The starting design was an 87-residue helical minibinder set against a helical surface of an antibiotic biosynthesis monooxygenase from Aeromonas.

Target sequence: MSTVIVIARLVAQPGQGESLHRALQPLMEATRAEPGCLAYDLHQERDNPDAWMLFERWESDAALAAHNQAPHLAHFATTFGATLVERDVRYYHPLSR

Starting design: MSKDEEYFQKIYDILDNYLDDPDADFDETWDKLLDVVKEMRGVEKMGLIVAIVLYAAGIAESPDFQENRKEKSKEAREFLEEYKKLI

Co-folded model of the target and the binder:
């Protein structure tokens, strides 16, 4: 099995960054409890208070696939998807430390 | 009563109080909801309970909630009741 790195950049509509931050808190708690979640870390962009980045590390492709089907992620997307002006999710495999 | 049902009931009661009280502050309600979620580590259906909270709270936080409070509160409660059956 090889670990998977995910970087997700989420940009809220202007002035909605704090609302997005608040919604991400329970999502992060549920996600960190998932089997195979090795890291799920939120960052705010330094020059854009409405822009957020999640750094994720998953034990395997299977763990990530299960996460992508999780109810907390599905309902987060349903509830807040229309409020995002940008959603950019990219996947990486680690090369070295 | 299972731990899943106990935590869902705590969440339900917090949100229901917010929906019933037009003077209630959503920020304070959200802080209470998050405190419960942080206690739920190891709860079998934590992901489903969090999904329910996110959806219902999204309805309650919507920009037009106060103008449509009666209808939005009913919508949020119907969602909570529908998904309670999965807990």
């Amino acid at each position: 099995m090889s670990t998977v790195i995910v970087i997700a950049r989420l940009v809220a509509q202007p002035g909605q960054g704090e609302s997005l931050h608040r919604a991400l808190q329970p999502l992060m708690e549920a996600t960190r409890a998932e089997p195979g979640c090795l890291a799920y870390d939120l960052h705010q962009e330094r020059d854009n208070p409405d822009a957020w980045m999640l750094f994720e590390r998953w034990e395997s492709d299977a763990a990530l696939a299960a996460h992508n089907q999780a109810p907390h992620l599905a309902h987060f997307a349903t509830t807040f998807g229309a409020t995002l002006v940008e959603r950019d999710v990219r996947y990486y495999h680690p090369l070295s430390r | 009563m299972s731990k899943d049902e106990e935590y869902f009931q705590k969440i339900y009661d917090i949100l229901d109080n917010y929906l019933d009280d037009p003077d209630a502050d959503f920020d304070e309600t959200w802080d209470k909801l998050l405190d419960v979620v942080k206690e739920m580590r190891g709860v079998e259906k934590m992901g489903l309970i969090v999904a329910i909270v996110l959806y219902a709270a999204g309805i309650a936080e919507s920009p037009d909630f106060q103008e449509n409070r009666k209808e939005k509160s009913k919508e949020a409660r119907e969602f909570l009741e529908e998904y309670k059956k999965l807990i």

All structures and outcomes described here were computed from models of the interface, not measured. Residues belong to the binder unless marked as the target's.

Along helix 2, F26, W30, L34, V37 and K38 lined a stretch formed by target R22, Q25, P26 and E29, and D27 made a salt bridge with target R22. On helix 3, M46 met target E29 and A30, V50 met target P26, A30 and H72, and A51 lay against target P71 and H75. L54 occupied a nonpolar patch of target A23, P26, F76 and F80, while E61 hydrogen-bonded to target S19.

The first candidate, L48->H with A57->I, was predicted to stabilize the complex. H48 settled against target P71, which leucine had only grazed, and the larger, nonpolar I57 reached target F80, where alanine had made no lasting contact. V53 also met target P26. The added packing plausibly outweighed the loss of the D27 salt bridge, and this became the working design.

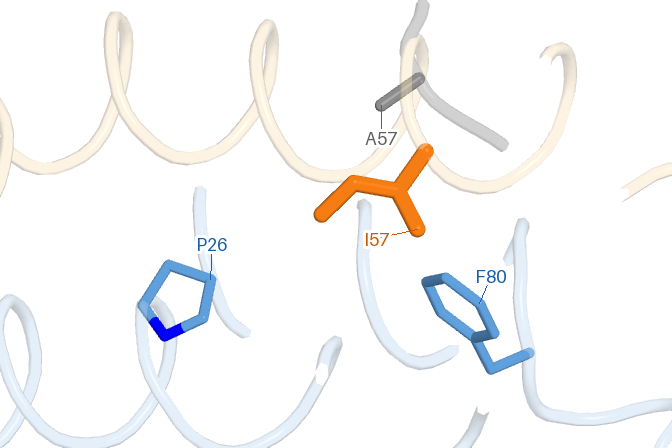
A57->I beside target P26 and F80, with the old side chain gray, the new one orange and target residues blue. Dashes in these pictures mark polar contacts in a single prediction; some don't hold up in repeat predictions, and the text doesn't count them.

When K38->I, R41->S and E61->T were modeled, the complex was strongly destabilized, and the candidate was dropped. It could not be placed reliably. In the working design, K38 rested on target E29, R41 brushed it, and E61 both hydrogen-bonded to target S19 and paired with target R22. Removing these complementary charges may explain the result.

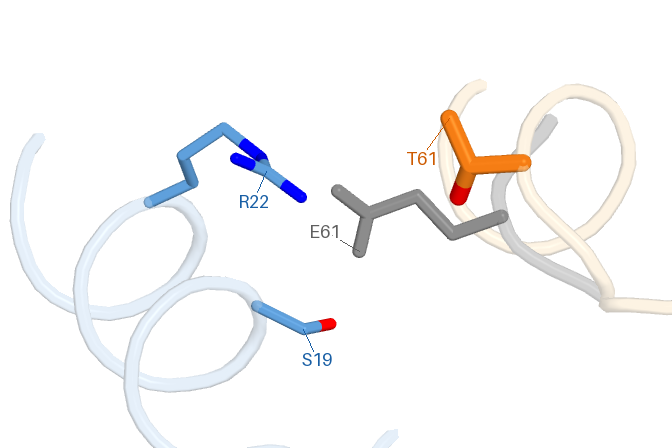
E61->T, overlaid on the earlier pose, with target S19 and R22.

The R41->L, E61->Q variant, modeled with the target, seemed a weaker binder and was set aside. L41, in a loop, only skimmed target A33. Neutral Q61 still touched target S19 but lacked glutamate's hydrogen bond and salt bridge, a likely cost even though D27 paired with target R22 again.

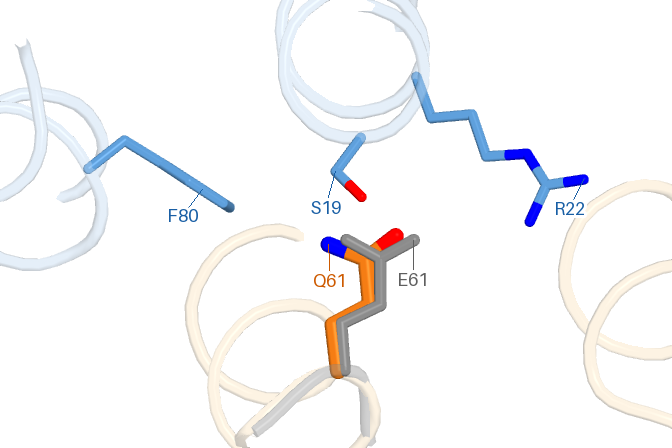
E61->Q with target S19, R22 and F80.

For R41->F with F79->Y, the predicted outcome was a less stable complex. F41 gained packing against target R32 and A33, Y79 on helix 4 exchanged packing on target H75 for a hydrogen bond, and the D27 salt bridge returned. However, V53 and E61 lost their packing on target P26 and S19, respectively, perhaps offsetting those gains. Neither substitution was kept.

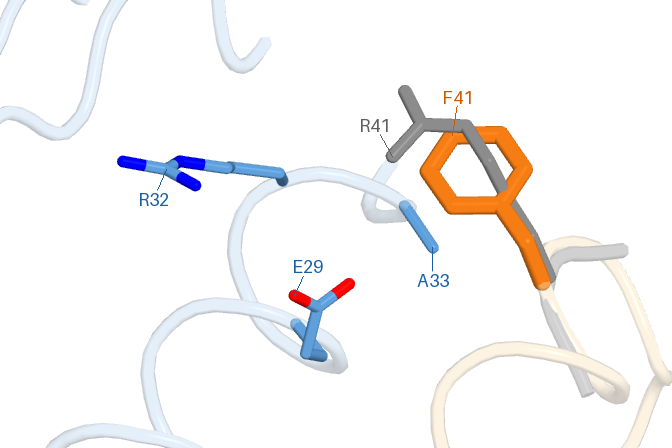
R41->F with target E29, R32 and A33.

When L54->F, I57->R and E61->R were modeled, the complex was greatly destabilized, so the working design stood. No dependable pose emerged. L54 and I57 had both covered target F80, where extra bulk or a charge may fit poorly, and R61 would face target R22 with a like charge.

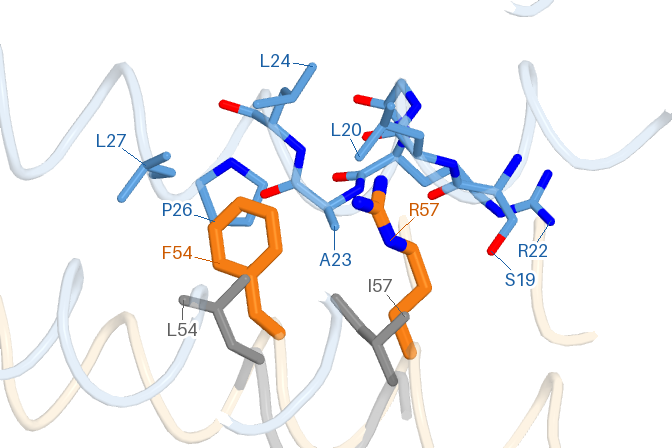
L54->F and I57->R, overlaid on the earlier pose, with target residues including S19, R22, A23 and P26.

The candidate carrying H48->K, A51->F and E61->F appeared a far weaker binder in the model and was discarded. Its placement was uncertain. Phenylalanine may have been too large for the space A51 occupied against target H75, while the other substitutions removed the ring on target P71 and the charge paired with target R22.

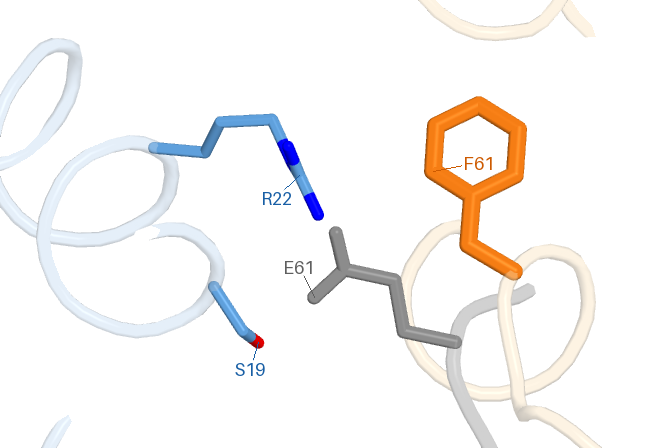
E61->F, overlaid on the earlier pose, with target S19 and R22.

F26->Q with L34->P was predicted to destabilize the complex severely and was not retained. F26 had lain against target R22, and L34 against target Q25 and P26, but the new contacts could not be assigned. Proline lacks the backbone amide hydrogen that a helix uses, so it may have distorted helix 2.

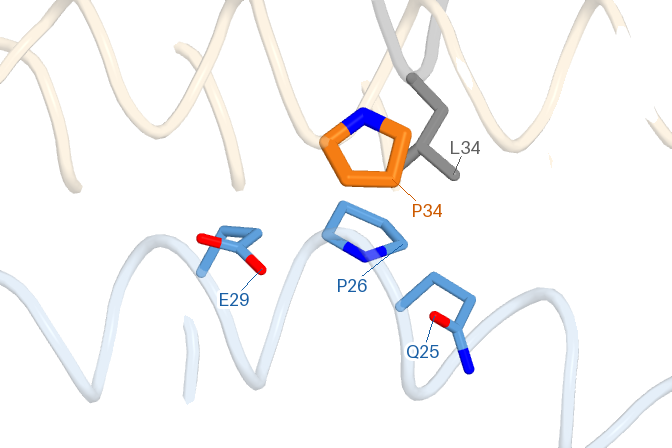
L34->P with target Q25, P26 and E29.

When R41->F was modeled with Y83->W, the complex was strongly destabilized, and the pair was dropped. No trustworthy arrangement was found. Because F41 had earlier been compatible with a defined pose, suspicion fell on the bulky tryptophan, which replaced a helix 4 tyrosine resting on target H75.

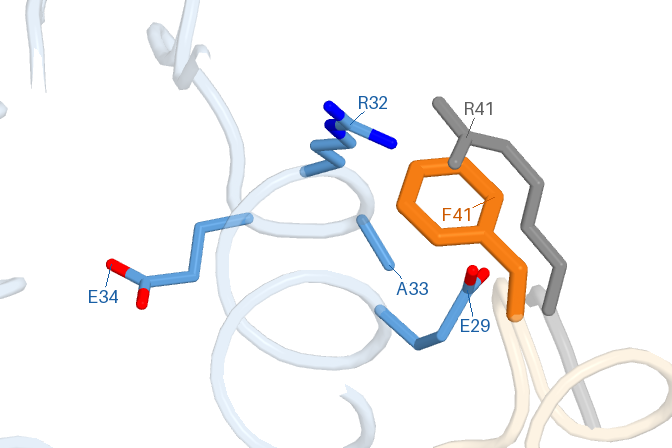
R41->F, overlaid on the earlier pose, with target E29, R32, A33 and E34.

The V37->A, L54->M variant was seemingly a much weaker binder when modeled, and it was rejected. Its position on the target was unresolved. Alanine would offer less surface to target P26 and E29 than valine, and flexible methionine might fit less snugly than leucine among target A23, H72, F76 and F80.

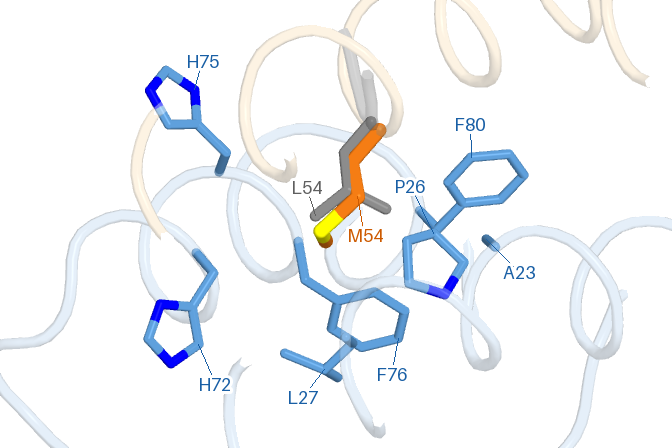
L54->M with target residues including A23, H72, F76 and F80.

The computed outcome of W30->Y, L34->M and G58->A was a much more stable complex. Tryptophan had spread over target R22, Q25 and P26, whereas Y30 packed against target R22 and hydrogen-bonded to its backbone. M34 preserved the contacts with target Q25 and P26. A58, like glycine, only grazed target T79 and F80, though alanine generally favors a helix. The D27 salt bridge re-formed, while F26, V37 and F79 lost packing on target R22, P26 and H75, respectively. The polar contacts and a steadier helix may have helped, but no substitution could be credited alone. All three entered the working design.

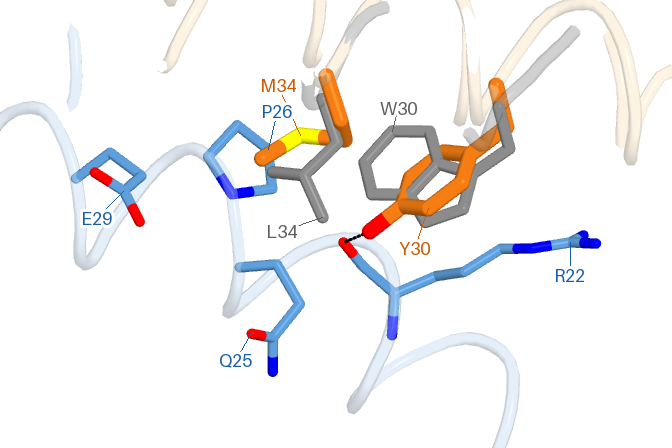
W30->Y and L34->M with target R22, Q25, P26 and E29.

When Y55->L and E61->D were modeled, the complex was destabilized, and the candidate was set aside. L55 gave up tyrosine's faint contact with target H75, and V50 left target H72. D61 still hydrogen-bonded to target S19 but no longer paired with target R22, possibly because aspartate is shorter.

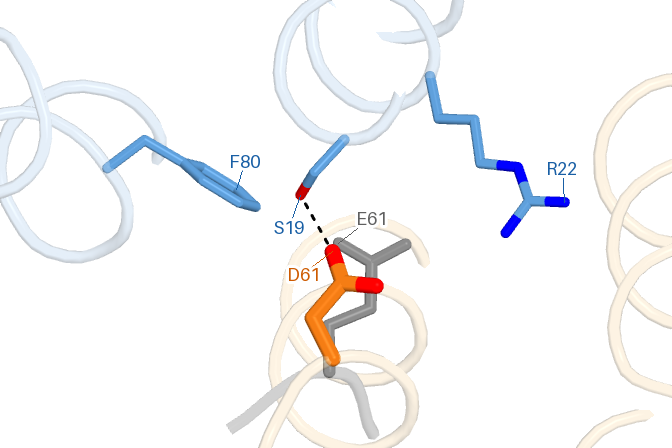
E61->D with target S19, R22 and F80.

The V50->F, E61->Y variant seemed a far weaker binder in the modeled complex and was not adopted. F50 added target L27 and H75 to valine's contacts, and Y61 traded the salt bridge for hydrogen bonds to target E18 and R22. Yet M46 left target E29, H48 left target P71, and D27 approached the like-charged target E18. The larger rings may have gained their contacts by displacing the rest of the interface.

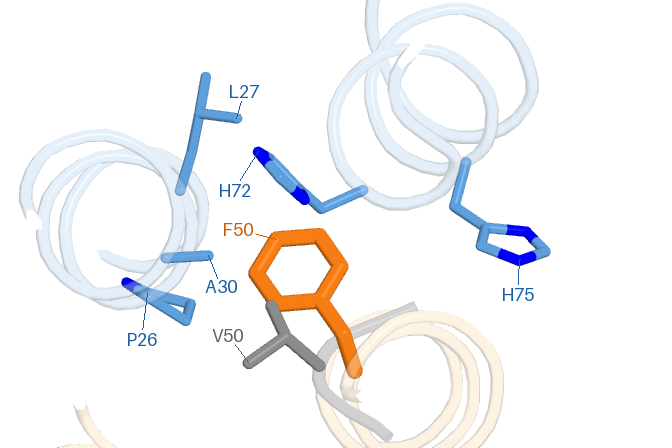
V50->F with target P26, L27, A30, H72 and H75.

A51->G with Y55->L was predicted to stabilize the complex. G51 only brushed target H75, against which alanine had packed, and the faint contact at position 55 moved to target T79. H48 gained a hydrogen bond to target H75 and V37 regained target P26, although V50 left target H72. Trimming side chains around target H75 may have made room for that bond. Both substitutions were carried forward.

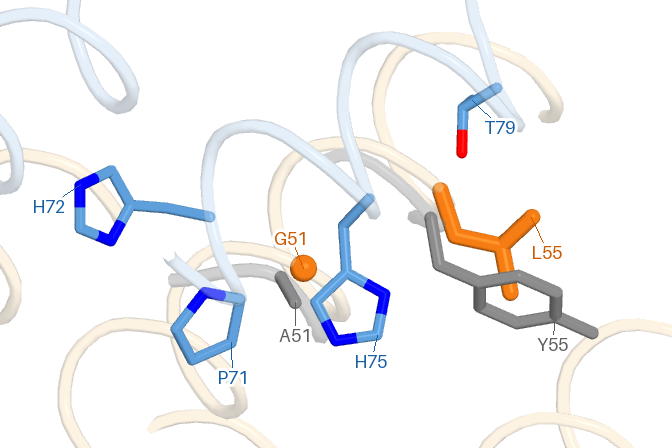
A51->G and Y55->L with target P71, H72, H75 and T79.

When E61->D was modeled with Y83->Q, the complex was destabilized, so neither was kept. Here D61 retained both the hydrogen bond and the salt bridge, and I57 gained contact with target R22. Q83, however, scarcely reached target H75, to which Y83 had hydrogen-bonded, making that lost bond a plausible cause.

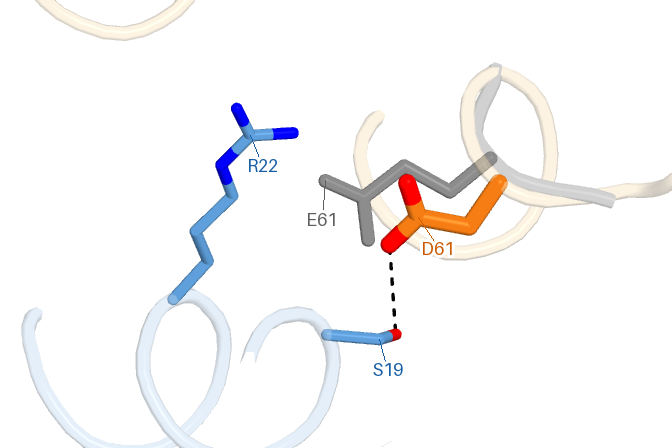
E61->D with target S19 and R22.

The candidate combining E5->Q, E61->D and Y83->Q appeared, as modeled, a weaker binder than the working design and was dropped. Position 5, on helix 1, made no persistent target contact in either form. D61 again kept its polar partners and I57 met target R22, but both H48 and position 83 lost their hydrogen bonds to target H75, which probably contributed.

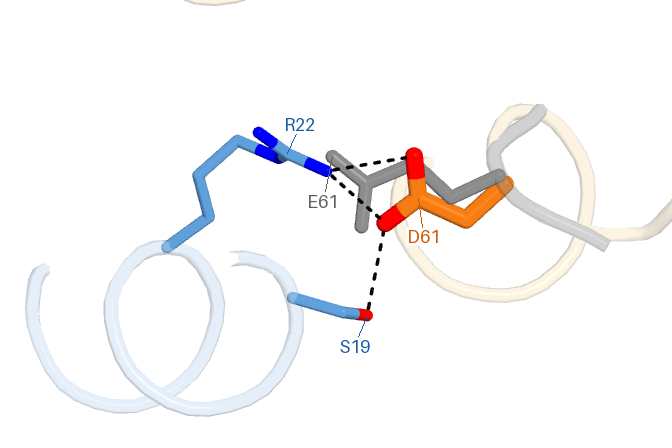
E61->D beside target S19 and R22.

Together, Y30->E, M46->D and E61->D were predicted to destabilize the complex greatly, and the working design was retained. The candidate could not be positioned with any certainty. Y30 had rested on target R22 and hydrogen-bonded to its backbone, M46 had covered target E29 and A30, and E61 had engaged target S19 and R22. Losing the tyrosine ring and its hydroxyl, while bringing an acidic side chain near target E29 in place of nonpolar methionine, may account for the decline.

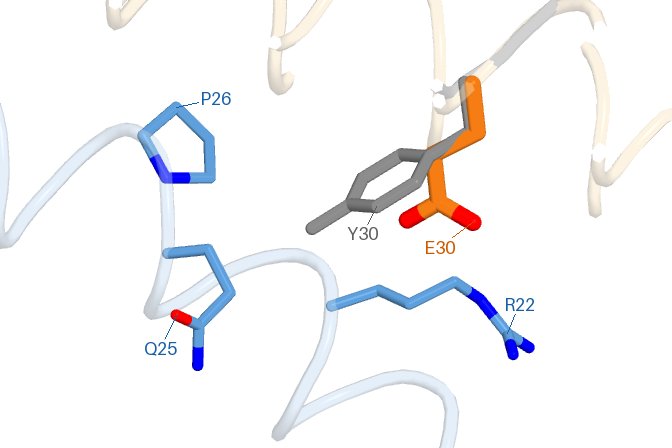
Y30->E, overlaid on the earlier pose, with target R22, Q25 and P26.

The best design overall therefore carried W30->Y, L34->M, L48->H, A51->G, Y55->L, A57->I and G58->A. It was predicted to form a far more stable complex than the starting design, with a confidently modeled interface.

Final design: MSKDEEYFQKIYDILDNYLDDPDADFDETYDKLMDVVKEMRGVEKMGHIVGIVLLAIAIAESPDFQENRKEKSKEAREFLEEYKKLI

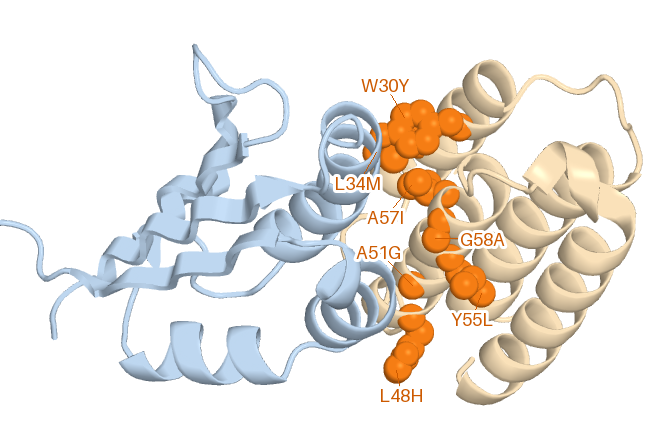
The whole final complex, with the target pale blue, the binder pale orange and side chains that differ from the start as orange spheres.

For this target, the predictions favored a nonpolar center flanked by polar anchors. Medium-sized nonpolar side chains (M34, V37, V50 and V53) surrounded target P26, while L54, I57 and A58 covered the patch around target F80. On one flank, Y30 hydrogen-bonded to the backbone of target R22, and acidic E61 engaged target S19 and R22. On another, H48 and Y83 hydrogen-bonded to target H75, apparently helped by smaller residues at 51 and 55. K38 and M46 lay against target E29, and R41 bonded to the backbone of target R32.

The predictions disfavored aromatic bulk at 50, 51 or 54, proline in helix 2, positive charge at 57, negative charge at 30 or 46, and replacement of R41, E61 or Y83. These substitutions always came with others, so each caution is an inference. Candidates that gained contacts locally while loosening established ones could still fare worse, and the models favored a close fit that kept both the central packing and the polar anchors.